Designing a minibinder against a Nitrosopumilaceae polyketide cyclase/dehydrase

The binder covers a surface of strands, loops and helix, where methionines and other nonpolar side chains lie among charged ones. The target is a Nitrosopumilaceae protein of the polyketide cyclase/dehydrase and lipid transport family. All structures and binding effects described here are computed, not observed.

Target sequence: MQISHSEQINATFEILWILLLDKVQHPDNTIKEITHVEVLQKYDDGILRQMHTLGMTIRERITIDEQNKIIRFDLIENPMFTGYFINKIEDSDEKLTLIYEQNWIPITPQARELETKFPQILIKGVQEMKELAEKQ

Starting binder, with 93 residues and three helices: DDDDDDEEDEEIAELERRAKQLFNLLERRSEENGDESLEEIAEELYDLYMDAYKDYKKAKKSGDKKKRKKARKNLKNALIFFRWASFLILRQL

Modelled complex:
């Protein structure tokens, strides 16, 4: 399922970008139940990160592209889904817009049932980041 | 036969404990954030798990070993889904 949600953010690009990077650098700020985080590989443009949380192992290739204002999370060897998640900022004249894009393709029938929740979760994610950025 | 049932009963009880822990976790985070919509999502996710659990109990009561085995696999998958949905939610907070 490919989905997108966007909202206008009443904050500066610098504030919003730092907050988005913080979720990459410190996933434990968002997910307190992380039992292990490991950077498996470093690249000029990001990292390969693996974490253990909620009884799961999650491996992501994370690409940080400040020039284009994009952070991309590619699922690696995931048993339920293939695909990506994107944090994107559109910074035009008087308007700062945060966009979350997700395209996760289910590998199993059970994963297909979970897709029905993705739009609601995506909307909530953008709204939470908006709230956080506007409180700075 | 009796030993196999005991092991399966323990496995199912563990799945239920883990599902309840996930639900309680999401409820706690909802209360901490003052987030009624997160509580509603948590309830929907737990209801989906409980539907699979009810199907398992029905299949076990039926005495049909094929249905019981399929329902057990489905219940394990329902917990995996609950974990994934919980991760996606917590990742966004």

Each design mutates the incumbent, the best binder so far, and is compared with it.

What does A78T do in the binder's third helix? It gives a better predicted binder, which becomes the incumbent. Neither alanine nor threonine keeps steady contact with the target, so any effect is probably indirect. Elsewhere, binder Arg29 switches its salt bridge from target Glu33 to Glu128, and binder Asn33 gains a hydrogen bond to Glu128.

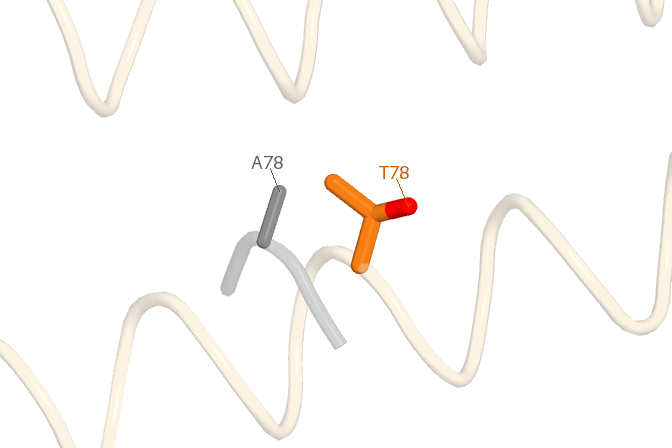
A78T, with no target residue near enough to draw; close-ups show old side chains in gray, new ones in orange and target residues in blue. The close-ups each come from a single predicted structure, whose polar contacts are dashed; the description keeps to bonds found in a majority of the models.

How does L25H+E32Q fare in the first helix? This is a much poorer predicted binder. Binder Leu25 rests against target Glu33 and Leu54, whereas histidine hydrogen-bonds to Glu33 and loses Leu54. Binder Gln32 only grazes target Lys32. The lost nonpolar contact may matter, but the mutations cannot be separated.

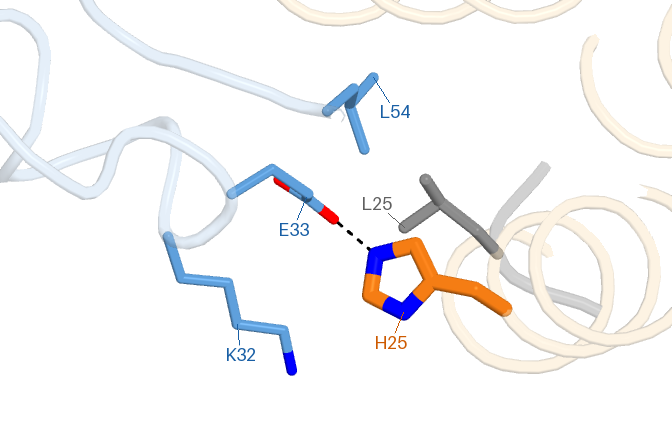
L25H with target Lys32, Glu33 and Leu54.

What about L22F+R91V, in the first and third helices? The result is a far poorer predicted binder. Binder Phe22 loses the leucine's contact with target Leu54. Binder Val91 touches target Ile31 but gives up the arginine's salt bridge with Glu60 and contact with Phe73. Either loss could contribute.

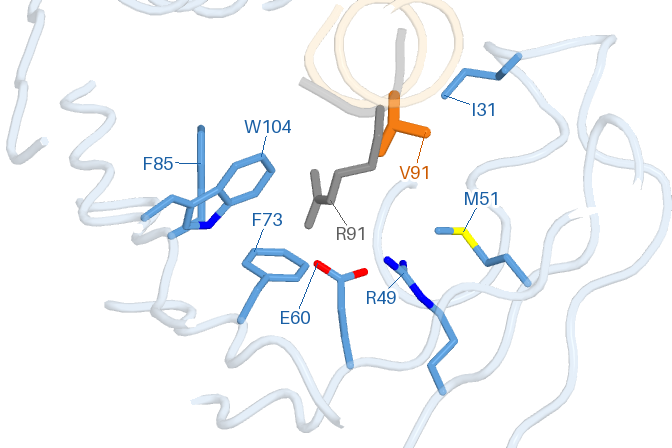
R91V with target Ile31, Arg49, Glu60 and Phe73.

What follows from N33K in the first helix? It makes a poorer predicted binder. The asparagine's hydrogen bond to target Glu128 becomes a salt bridge, but binder Arg29 loses its own bridge to that glutamate. The two positive side chains may compete in this design.

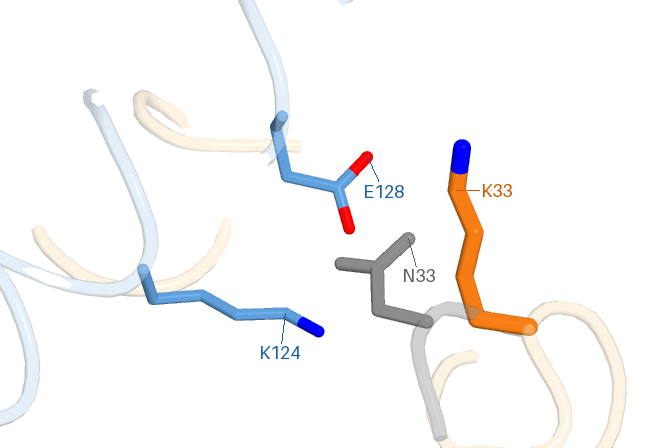
N33K with target Lys124 and Glu128.

How does G34T+W84F, in a loop and the third helix, compare? It is a much poorer predicted binder. Binder position 34 has no steady target contact either way. Binder Phe84 keeps the tryptophan's contacts with target Met56, Ile58 and Met80, but trades Asn78 and Pro79 for Phe81 and Trp104. The smaller ring may fit less well, or the loop may need glycine's flexibility.

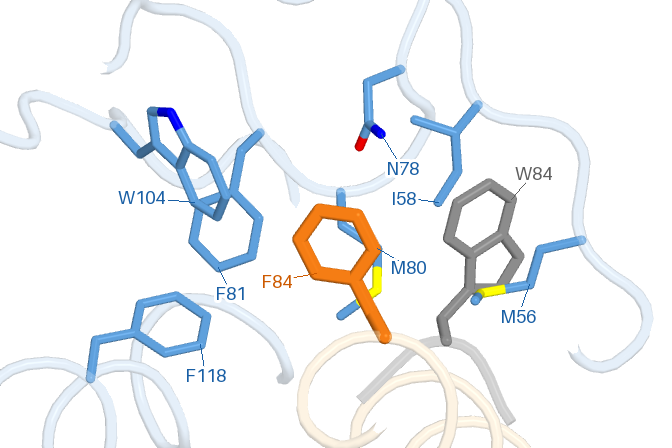
W84F with target Met56, Ile58, Asn78, Met80, Phe81 and Trp104.

What happens with R83Y+I89F in the third helix? The pair yields a poorer predicted binder. Binder Tyr83 lies against target Leu54 and Met56, which the arginine only brushes. Binder Phe89 adds target Leu114 and Lys117 to the isoleucine's partners, Phe118 and Ile121. These gains do not explain the result, although binder Arg29 again loses its bridge to target Glu128.

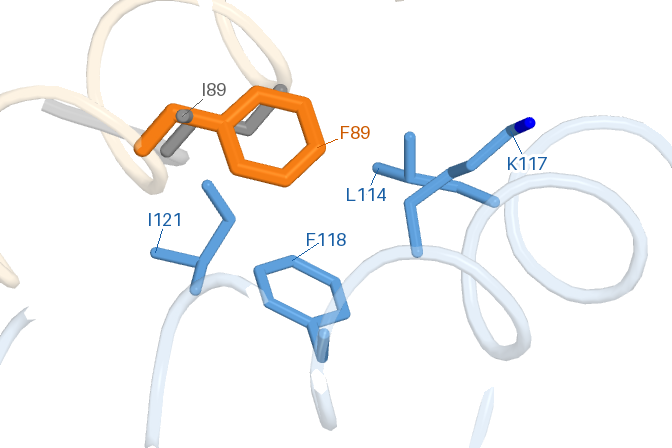
I89F with target Leu114, Lys117, Phe118 and Ile121.

And A85V+R91E, on the same helix? This design is a far poorer predicted binder. Binder position 85 touches target Leu114 either way. Binder Glu91 forms a salt bridge with target Arg49, but now puts a like charge beside Glu60, the arginine's former partner. That reversal is a plausible cause, though it is not isolated from the added bulk of valine.

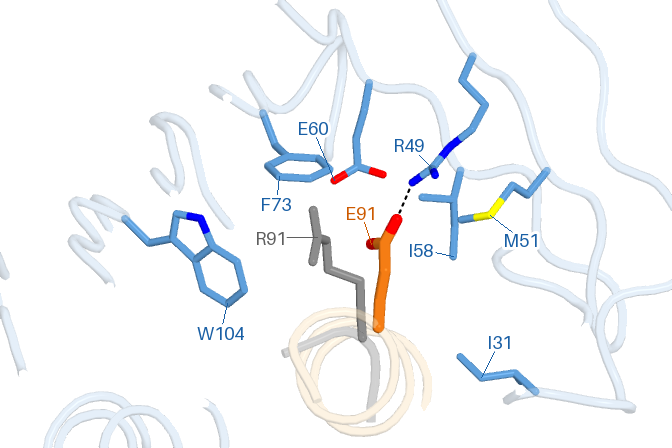
R91E with target Arg49, Glu60 and Phe73.

Where does L25Y lead in the first helix? It leads to a much poorer predicted binder, whose placement on the target is too uncertain for contacts to be read. Tyrosine, like histidine, may be too rigid or polar for the leucine's place against target Glu33 and Leu54.

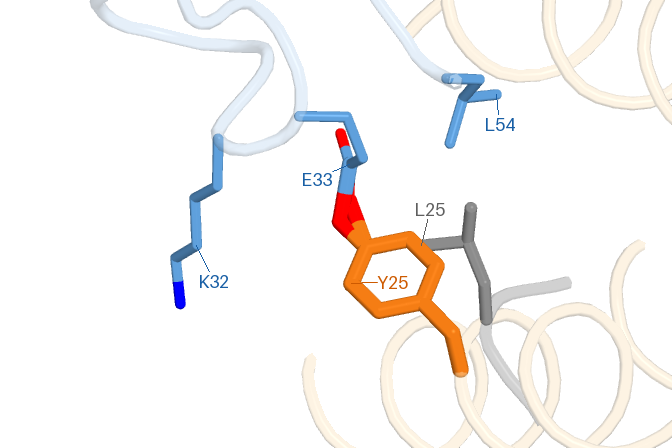
L25Y with target Lys32, Glu33 and Leu54.

What is the effect of L38D in the second helix? It produces a far poorer predicted binder. The leucine has no steady target contact, while aspartate gains a salt bridge with target Lys124. However, binder Arg29 and Asn33 both let go of target Glu128. Leucine may support the binder's own fold, a job that suits aspartate badly.

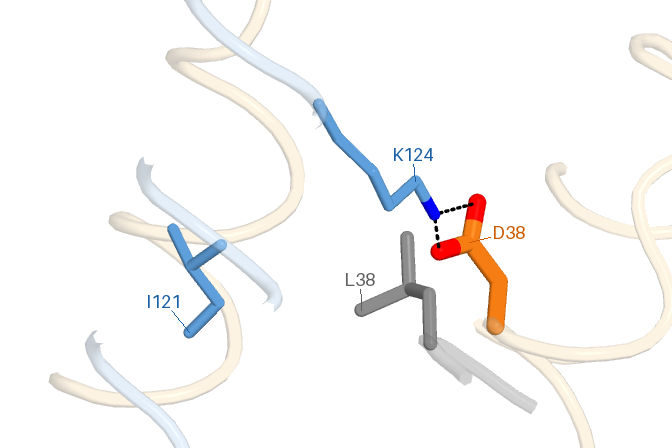
L38D with target Ile121 and Lys124.

How does I41W, also in the second helix, turn out? It is a poorer predicted binder. The isoleucine touches target Lys117, whereas tryptophan lies against Gln120, Ile121 and Lys124. The binder shifts and loses its bonds to target Glu128, suggesting that the large ring fits only by displacing it.

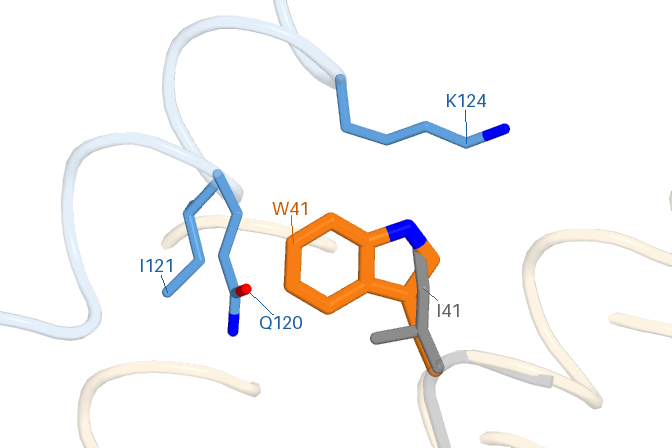
I41W with target Gln120, Ile121 and Lys124, the old binder laid onto the new pose.

What does Q92N do at the end of the third helix? It leaves a poorer predicted binder. The glutamine hydrogen-bonds to target Gln102 and touches Phe85, Trp104 and Phe118. Asparagine meets target Tyr100 and Gly125 instead, and the binder moves. One methylene shorter, it may be unable to reach the same site.

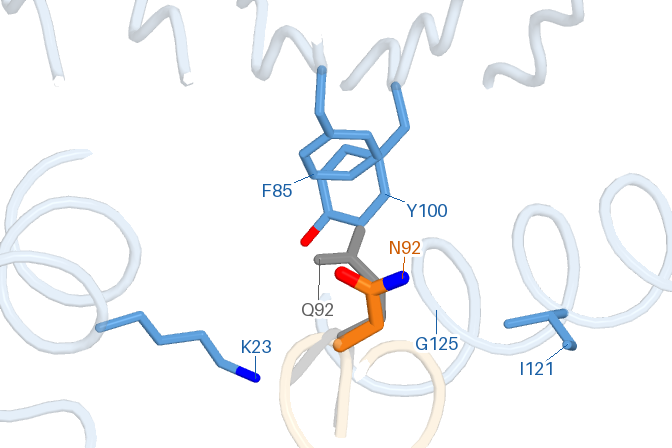
Q92N with target Phe85, Tyr100 and Gly125, the old binder laid onto the new pose.

What comes of F87V in the third helix? It is a better predicted binder and takes over as the incumbent. Valine keeps target Thr53, Met56 and Ile58, drops Ile31 and Met51, and adds Leu54. Binder Leu90 now reaches target Glu33, and binder Arg91 reaches Ile58. A smaller nonpolar side chain may let the helix settle more comfortably.

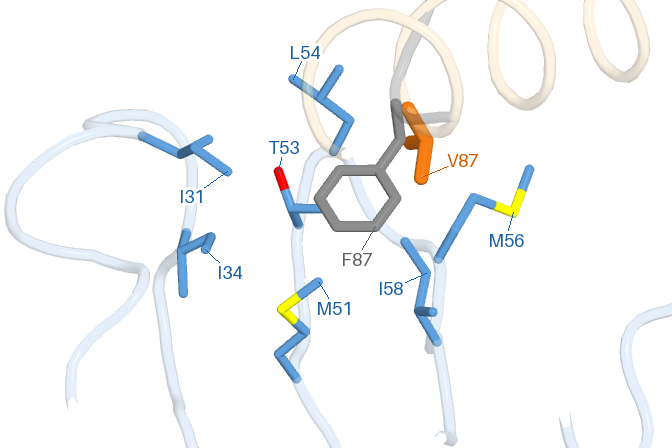
F87V with target Ile31, Met51, Thr53, Leu54, Met56 and Ile58.

How does W84Y perform on that helix? It is a much poorer predicted binder. Tyrosine keeps target Met56, Pro79 and Met80, and adds hydrogen bonds to Asn78 and the backbone of Thr57. The contacts offer no clear explanation, but since phenylalanine also appears in a poorer design, tryptophan's broader ring may matter.

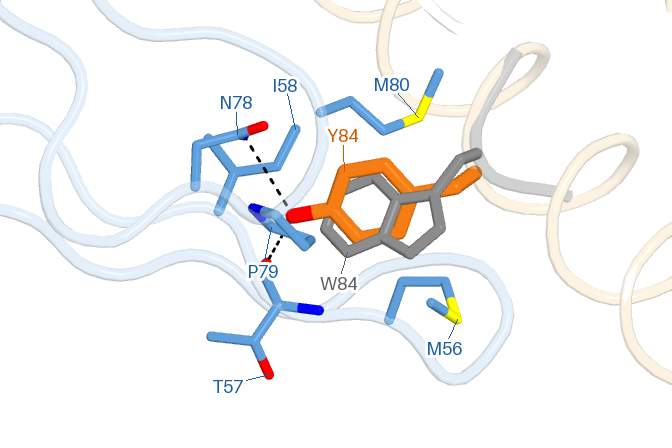
W84Y with target Met56, Thr57, Asn78, Pro79 and Met80.

What about R91Q by itself? This too is a far poorer predicted binder. Glutamine touches target Met51 and hydrogen-bonds to Glu60, but loses the salt bridge and the arginine's contacts with Ile58, Phe85 and Trp104. Together with the valine and glutamate designs, this suggests that length and positive charge are worth having, even near target Arg49.

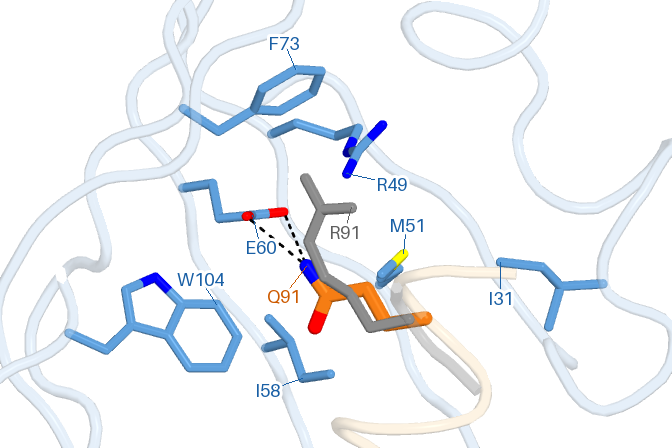
R91Q with target Arg49, Met51, Ile58, Glu60 and Trp104.

How does R18H+N33K fare in the first helix? The combination is a better predicted binder, and both mutations enter the incumbent. Binder His18 rests on target Leu54, where the arginine has no steady contact. Binder Lys33 lies against target Glu128 in place of the asparagine's hydrogen bond, and binder Leu25 moves to target Thr30 and Ile34. N33K alone was unfavorable earlier, which points toward histidine, but that design lacked Val87, so the credit remains uncertain.

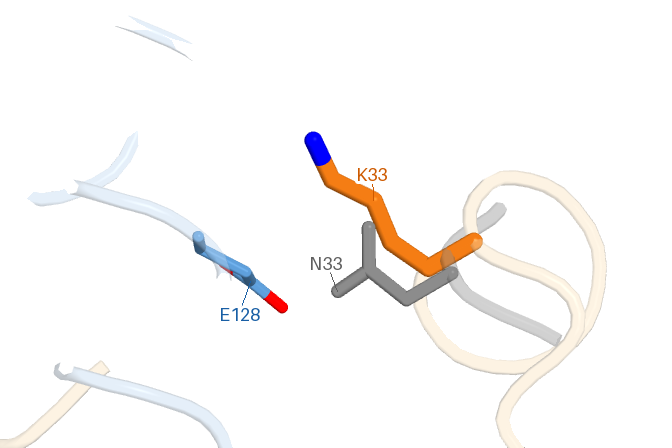
N33K with target Glu128.

What does W84Y+R91Q do in this background? It makes a much poorer predicted binder, as each mutation did separately. The binder shifts, and its Tyr84 hydrogen-bonds to target Asn78 and gains Phe81 and Trp104 while losing Pro79. Binder Gln91 forms a backbone hydrogen bond with target Lys23 but has no salt bridge to Glu60. The new contacts apparently do not compensate for losing tryptophan and arginine.

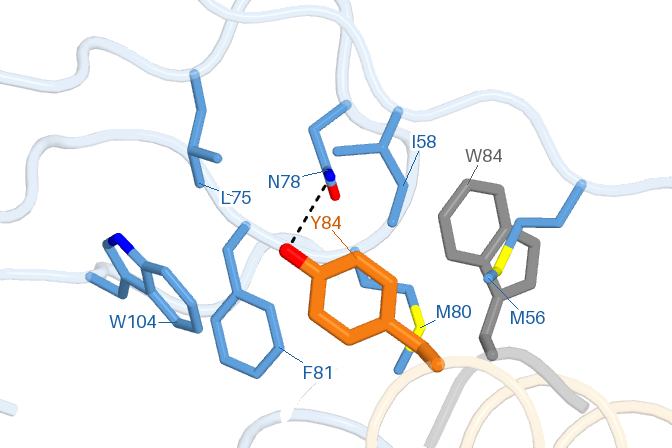
W84Y with target Met56, Ile58, Asn78, Met80, Phe81 and Trp104.

The best design overall carries R18H+N33K+A78T+F87V. It is a far better predicted binder than the start, and its interface is modelled with confidence.

Final sequence: DDDDDDEEDEEIAELERHAKQLFNLLERRSEEKGDESLEEIAEELYDLYMDAYKDYKKAKKSGDKKKRKKARKNLKNTLIFFRWASVLILRQL

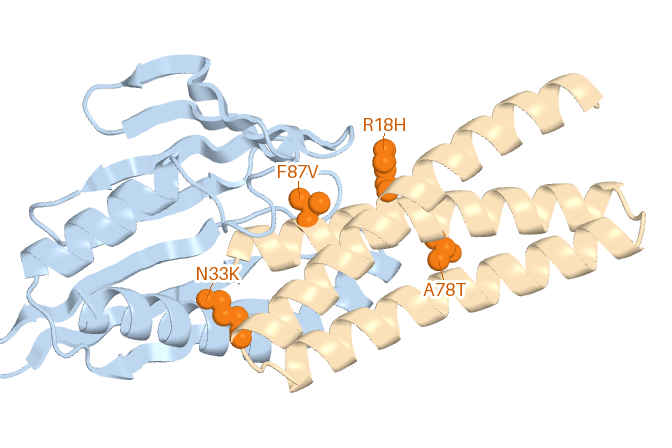
The final complex, with the target in pale blue, the binder in pale orange and side chains that differ from the start as orange spheres.

What does this target want from a binder? The predictions favor a third helix with tryptophan at 84 against target Met56 and Met80, a compact valine at 87, arginine at 91 paired with target Glu60, and glutamine at 92 reaching target Gln102. Binder Phe81, Leu88 and Ile89 supply further nonpolar contact. Around this core, the favored design has His18 and Leu22 against target Leu54, leucine at 25, Arg29 paired with target Glu128, and Ile41 by target Lys117. It also keeps Thr78 and Leu38, whose roles seem indirect.

The predictions argue against rings at binder positions 25 and 41, smaller aromatics at 84, aspartate at 38, and shorter side chains at 91 or 92. An extra hydrogen bond or salt bridge often accompanies a poorer predicted binder, so each is best weighed against what it displaces.